The target was FK506-binding protein 1A.

Target sequence: MGVTKELKSPGNGVDFPKKGDFVTIHYTGRLTDGSKFDSSVDRNEPFQTQIGTGRVIKGWDEGVPQMSLGEKAVLTITPDYGYGARGFPPVIPGNSTLIFEVELLGINNKRA

Starting nanobody sequence, numbered sequentially: QVQLQESGGGLVQPGSSLRLSCAASGFTFDDYFMHWVRQAPGKGPEWVSIITAKEGRTNYATSVKGRFSISRDNPSKTLYLQMNSLRPEDSAVYYCARAKHVAAQLNLLSGLDYRGQGTQVTVSS

A model of the two together, with the target as the first chain:
Amino acid sequence: MGVTKELKSPGNGVDFPKKGDFVTIHYTGRLTDGSKFDSSVDRNEPFQTQIGTGRVIKGWDEGVPQMSLGEKAVLTITPDYGYGARGFPPVIPGNSTLIFEVELLGINNKRA
Amino acid sequence: QVQLQESGGGLVQPGSSLRLSCAASGFTFDDYFMHWVRQAPGKGPEWVSIITAKEGRTNYATSVKGRFSISRDNPSKTLYLQMNSLRPEDSAVYYCARAKHVAAQLNLLSGLDYRGQGTQVTVSS
Repeated sequence: MGVTKELKSPGNGVDFPKKGDFVTIHYTGRLTDGSKFDSSVDRNEPFQTQIGTGRVIKGWDEGVPQMSLGEKAVLTITPDYGYGARGFPPVIPGNSTLIFEVELLGINNKRA
Repeated sequence: QVQLQESGGGLVQPGSSLRLSCAASGFTFDDYFMHWVRQAPGKGPEWVSIITAKEGRTNYATSVKGRFSISRDNPSKTLYLQMNSLRPEDSAVYYCARAKHVAAQLNLLSGLDYRGQGTQVTVSS
């Protein structure tokens, strides 16, 4: 399946991002060898993006709406739901499976 | 408090070289990927190059690959762009930008944080 979600800590179970919502997220991204390619947590600077609209990789557009406000989860994303054969050089090689630890901090103006 | 200040532009003839600098302050420079982006009159912004934080890995737009070289000096918090074999189509205002985030984004221009006024590069005979 292009993206799988493993629950690590429950959110509120009621507020889920919808297509077009702006989400506020802390994340850490790793390759399958365990190497970290980026982390908003390391910079103490949450990431904001519109979800469900193709601004981010398909694995996030499909995986993040499955999370409720305040949830922590791990998204495992196959290359076809990530950056495909081309990757995102020089950061992510082609054909990479991506592992994101994600915490959903906000949906639009609502916060956890 | 985050500041980026570009310099080193000018008016040059085709085939010339220029070296652009970007002085950074107000953030932990070593932790951020850095980019050069340029904008010609009447056009949208065009991504030019990226350099990663500590490992210094680089990539370039096809239009400049082989001619331009991005580098950084983390102790002095300075980003550079060496531009060789300049062409009239390289004429633009050049901006440095920090990448607020890299992961999950599809567009190299998304999430770039621009704080300077840019530096004008004009290549004309």

All structures and outcomes below reflect a computed view of the interface, not laboratory measurements.

The first mutant, Q105M in CDR3, was predicted to be neutral. Like glutamine, methionine lay against target F47 and hydrogen-bonded to target Y83 through its backbone, suggesting that the side-chain amide was dispensable. Binder H101 and L106 lost some contacts without evident cost. The starting sequence remained the working design.

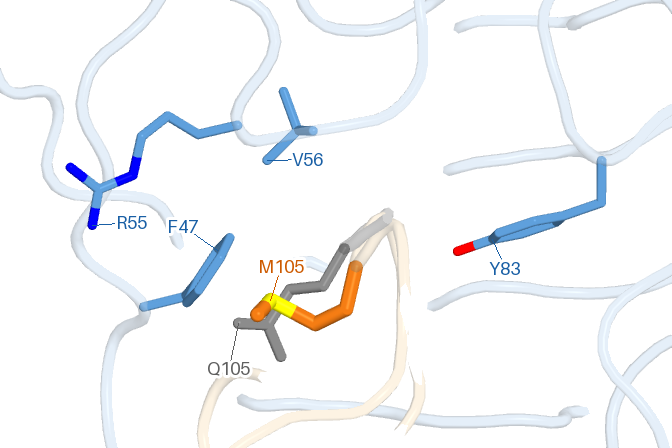
Q105M beside target F47, R55, V56 and Y83, with the old side chain in gray, the new one in orange and target residues in blue. Each close-up shows one of several predicted models, with close polar atoms joined by dashes; only those that persist from model to model count as bonds in the text.

Combining T58A in CDR2 with A104I in CDR3 reduced predicted binding. T58 had only grazed target P90, whereas A104 had nestled among target V56, I57 and W60, with backbone hydrogen bonds to I57 and Y83. The mutant could not be placed reliably. Isoleucine may have fitted poorly there, although neither substitution was tested alone.

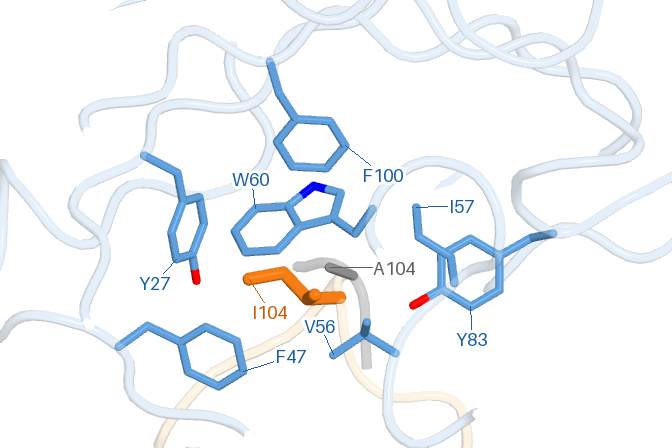
A104I among target V56, I57, W60 and Y83.

The mutant carrying R57Y in CDR2 and L106V in CDR3 was inferior by the score. Binder R57 had hydrogen-bonded to the backbone of target P90, and L106 had rested on target R55, V56, I57 and Y83. No dependable complex emerged, so losing arginine's reach and shortening the leucine were both possible causes.

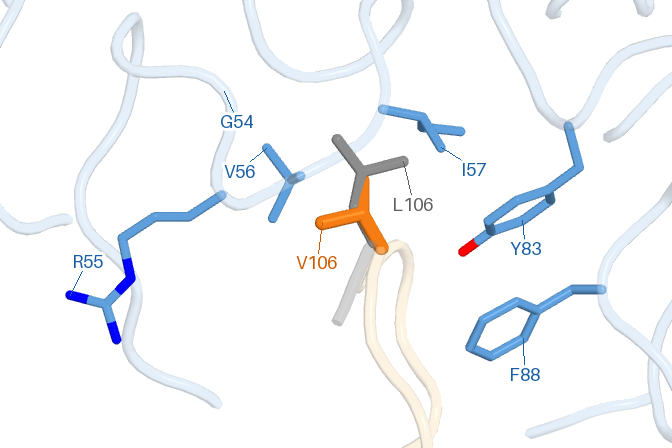
L106V near target R55, V56, I57 and Y83.

With L108V in CDR3, predicted binding was essentially unchanged. Valine preserved the contact with target F88, which apparently did not require leucine's length, while binder H101 and L106 shed some contacts. The substitution was not retained.

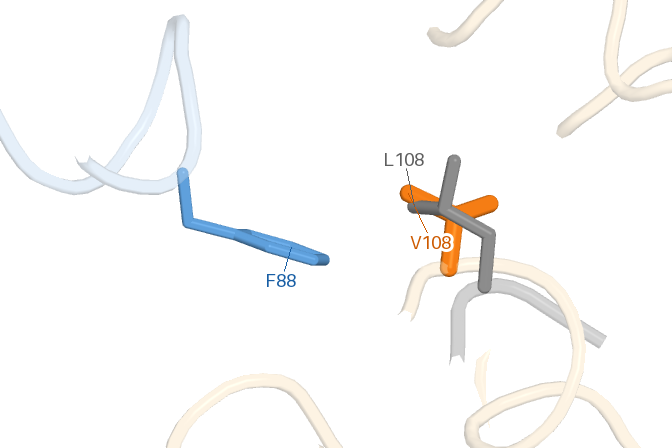
L108V next to target F88.

N59V in CDR2 was predicted to be deleterious. Asparagine had lain against target P89 and P90, and the mutant's binding mode was uncertain. Valine could in principle also pack against proline rings, so the contacts did not explain the result.

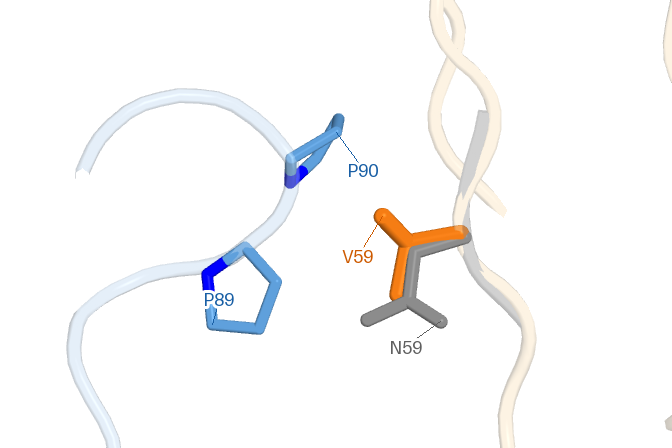
N59V, overlaid on the working design's pose, beside target P89 and P90.

The CDR1 mutant Y32E was expected to be a weaker binder. Tyrosine had leaned on target R43 and hydrogen-bonded to target E45. Glutamate removed the ring and may have brought a repulsive charge near E45, though the modelled complex was too uncertain to confirm this.

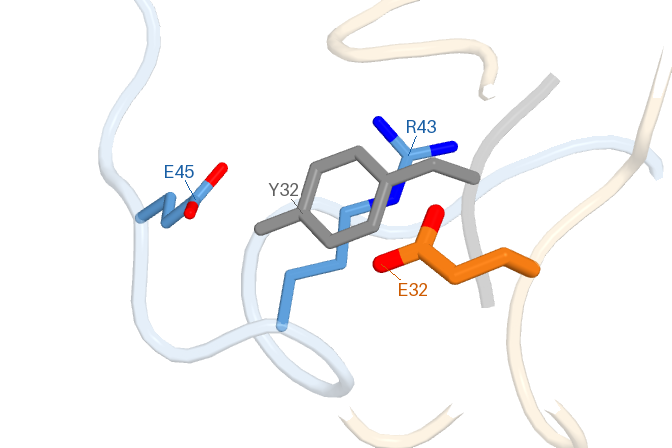
Y32E with target R43 and E45.

H101W in CDR3 was predicted to diminish binding. Histidine had formed hydrogen bonds with target Y27 and R43 and with the backbone of target E45 and P46. The mutant had no well-defined placement; the bulkier indole, with its single nitrogen, probably could not reproduce this polar network.

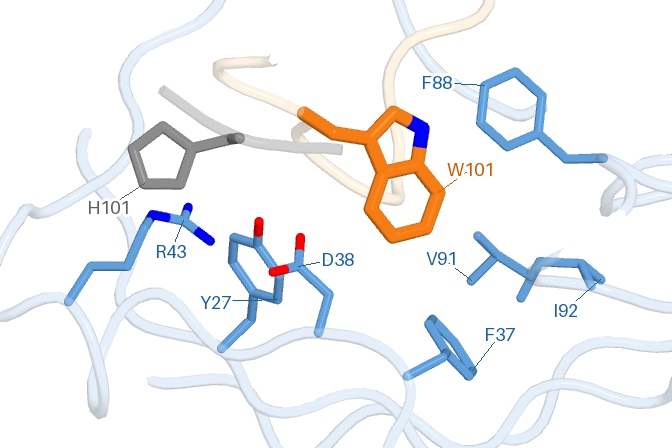
H101W amid target Y27, F37, D38 and R43.

A103V in CDR3 improved predicted binding. Alanine had touched target Y27 and made a backbone hydrogen bond to target D38. Valine instead reached a hydrophobic pocket formed by target F47, V56, I57, W60 and F100, and its backbone bonded to that of I57. Binder A104 had previously held several of these contacts, suggesting that the loop had shifted to seat the larger side chain. Elsewhere, binder V102 gained target F37 and a backbone bond to Y83 but left F88, while binder D31 met target R43. This mutant became the working design.

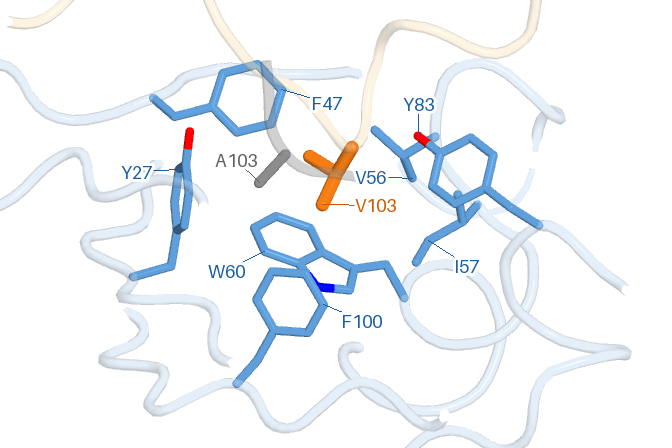
A103V surrounded by target F47, V56, I57, W60 and F100.

At the same position, V103D was predicted to be strongly deleterious. Valine's pocket contacts gave way to an unresolved binding mode. Burying a carboxylate among target F47, I57, W60 and F100 would strip it of water with little compensation, a likely reason for the loss.

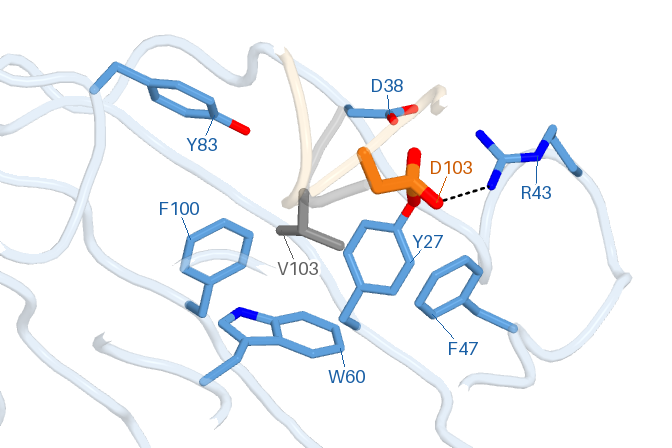
V103D near target Y27, F47, W60 and F100.

Together, R57K and Q105A lowered predicted binding. Alanine kept the backbone bond to target Y83 and the contact with target F88 that Q105 now made. Lysine still touched target P90 but lacked arginine's hydrogen bond to its backbone, and binder V103 lost contact with target V56. The missing bond was a plausible cause, although the substitutions were not separated.

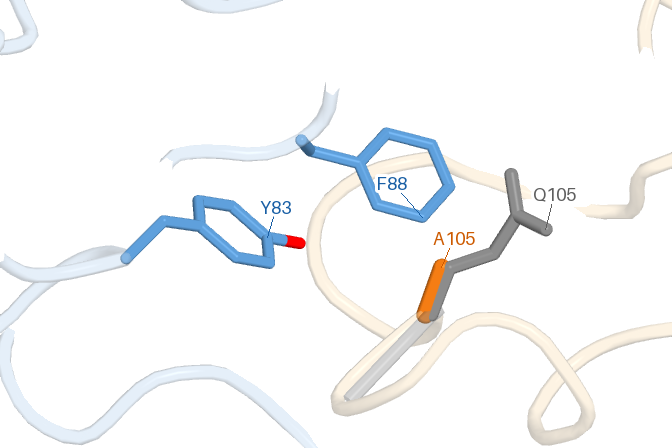
Q105A beside target Y83 and F88.

The mutant with V103W and L108K was far inferior by the score. V103 had occupied the pocket and L108 had touched target F88, but neither replacement could be located with confidence. Tryptophan may have been too large for the pocket in this loop arrangement, and lysine may have been repelled by nearby target R86.

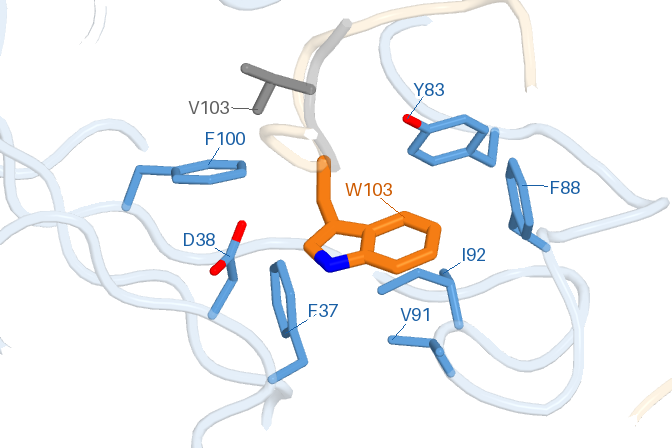
V103W with target F37, D38, Y83 and F100.

Pairing D31L in CDR1 with L108E was predicted to boost binding greatly. Leucine lay against target R43, as aspartate had, while E108 exchanged packing on target F88 for a salt bridge with target R86. Binder V103 lost its contact with target V56, which was evidently not essential. The new charge pair offered the clearest explanation, but leucine may also have suited the aliphatic stretch of R43. Both substitutions entered the working design.

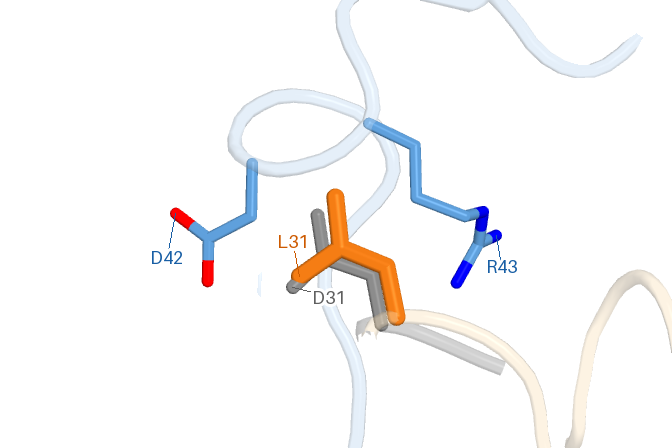
D31L next to target D42 and R43.

Predicted binding fell sharply with V102W and V103I in CDR3. Tryptophan kept the backbone bonds to target D38 and Y83 and reached target F88 and I92, but no longer packed against Y83. Isoleucine stayed in the pocket and touched target V56, yet lost the backbone bond to target I57. The combined bulk may have unseated the loop despite the added contacts.

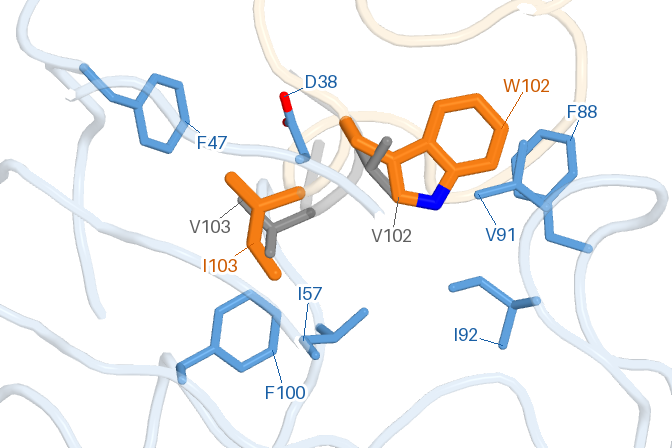
V102W and V103I among target D38, F47, I57, F88 and I92.

The combination of F33N in CDR1 and V102I was predicted to be beneficial. F33 had packed against target V91, which asparagine only brushed. Isoleucine retained valine's contacts with target F37, D38, Y83 and V91, including the backbone bonds, and added F88. Its extra carbon may have filled this surface better, though a contribution from F33N could not be excluded. Both were carried forward.

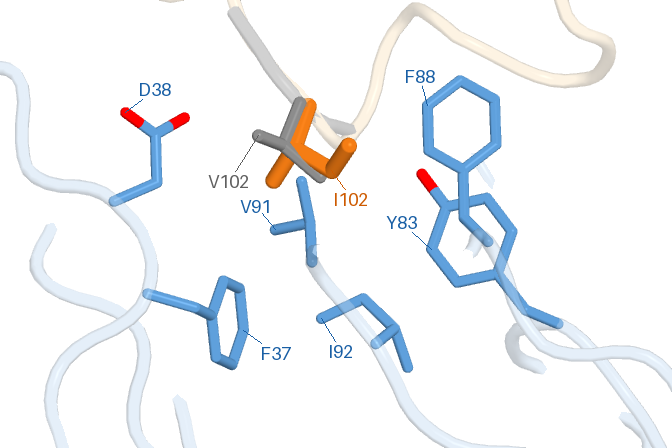
V102I against target F37, D38, Y83, F88 and V91.

Y32W with R57K gave a mutant expected to bind more weakly. Tryptophan stayed on target R43 without tyrosine's hydrogen bond to target E45, and lysine stayed on target P90 without arginine's bond to its backbone. Because packing persisted, one or both hydrogen bonds probably mattered.

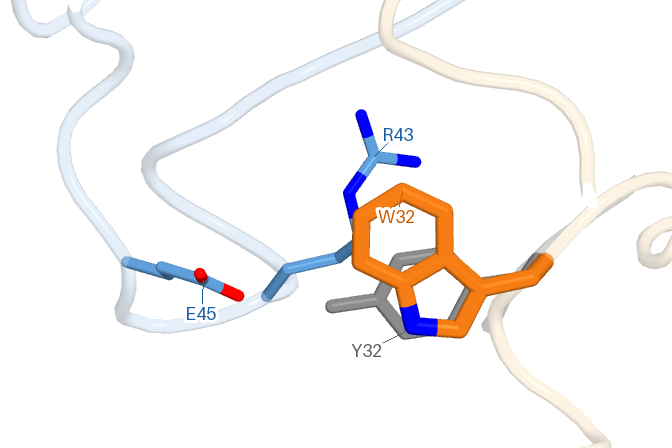
Y32W beside target R43 and E45.

L31H in CDR1 with I50W in CDR2 markedly reduced predicted binding. Histidine maintained the contact with target R43. Whereas I50 had touched only target P90, tryptophan spread across target F88, P89, P90 and V91 and hydrogen-bonded to the P89 backbone. These contacts did not account for the decline, which could have come from either substitution.

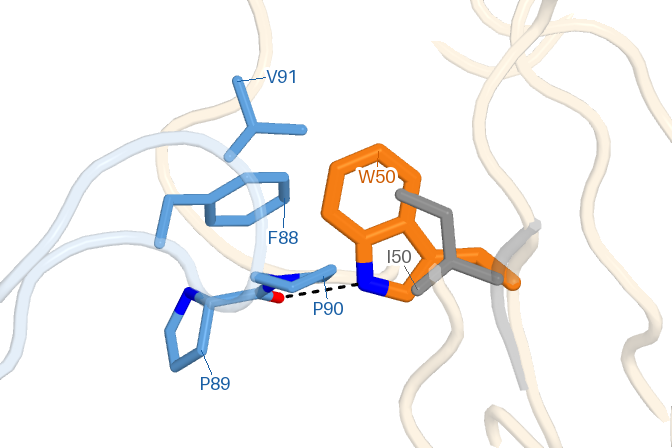
I50W alongside target F88, P89, P90 and V91.

The best design overall carried D31L, F33N, V102I, A103V and L108E. It was far superior to the start by the score, and its interface was modelled with confidence.

Final sequence: QVQLQESGGGLVQPGSSLRLSCAASGFTFDLYNMHWVRQAPGKGPEWVSIITAKEGRTNYATSVKGRFSISRDNPSKTLYLQMNSLRPEDSAVYYCARAKHIVAQLNELSGLDYRGQGTQVTVSS

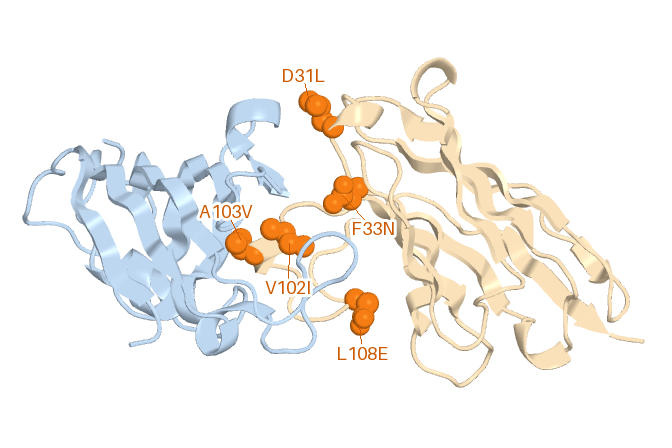
The final complex, with the target in pale blue, the binder in pale orange and side chains differing from the start as orange spheres.

For this target, the predictions favored a CDR3 with medium-sized, branched hydrophobic residues at its center: valine at 103 in the pocket of target F47, I57, W60 and F100, and isoleucine at 102 against target F37, Y83, F88 and V91. Backbone hydrogen bonds to target D38, I57 and Y83 anchored this loop, with binder L106 covering target R55, V56 and I57. Around it, the preferred designs paired binder H101 with target Y27 and R43, binder Y32 with target E45, binder R57 with the target P90 backbone, and binder E108 with target R86. They also placed binder L31 on target R43 and kept binder I50 and N59 by the target's P89–P90 loop. Support for the choices at 31, 50, 57, 102, 106 and 108 came from paired substitutions.

The predictions disfavored acidic residues at binder positions 32 and 103, valine at 59 and tryptophan at 101. Double mutants with tryptophan at 32, 50, 102 or 103 also fared worse, some despite broader contact, suggesting that a close fit with intact hydrogen bonds mattered more than added bulk.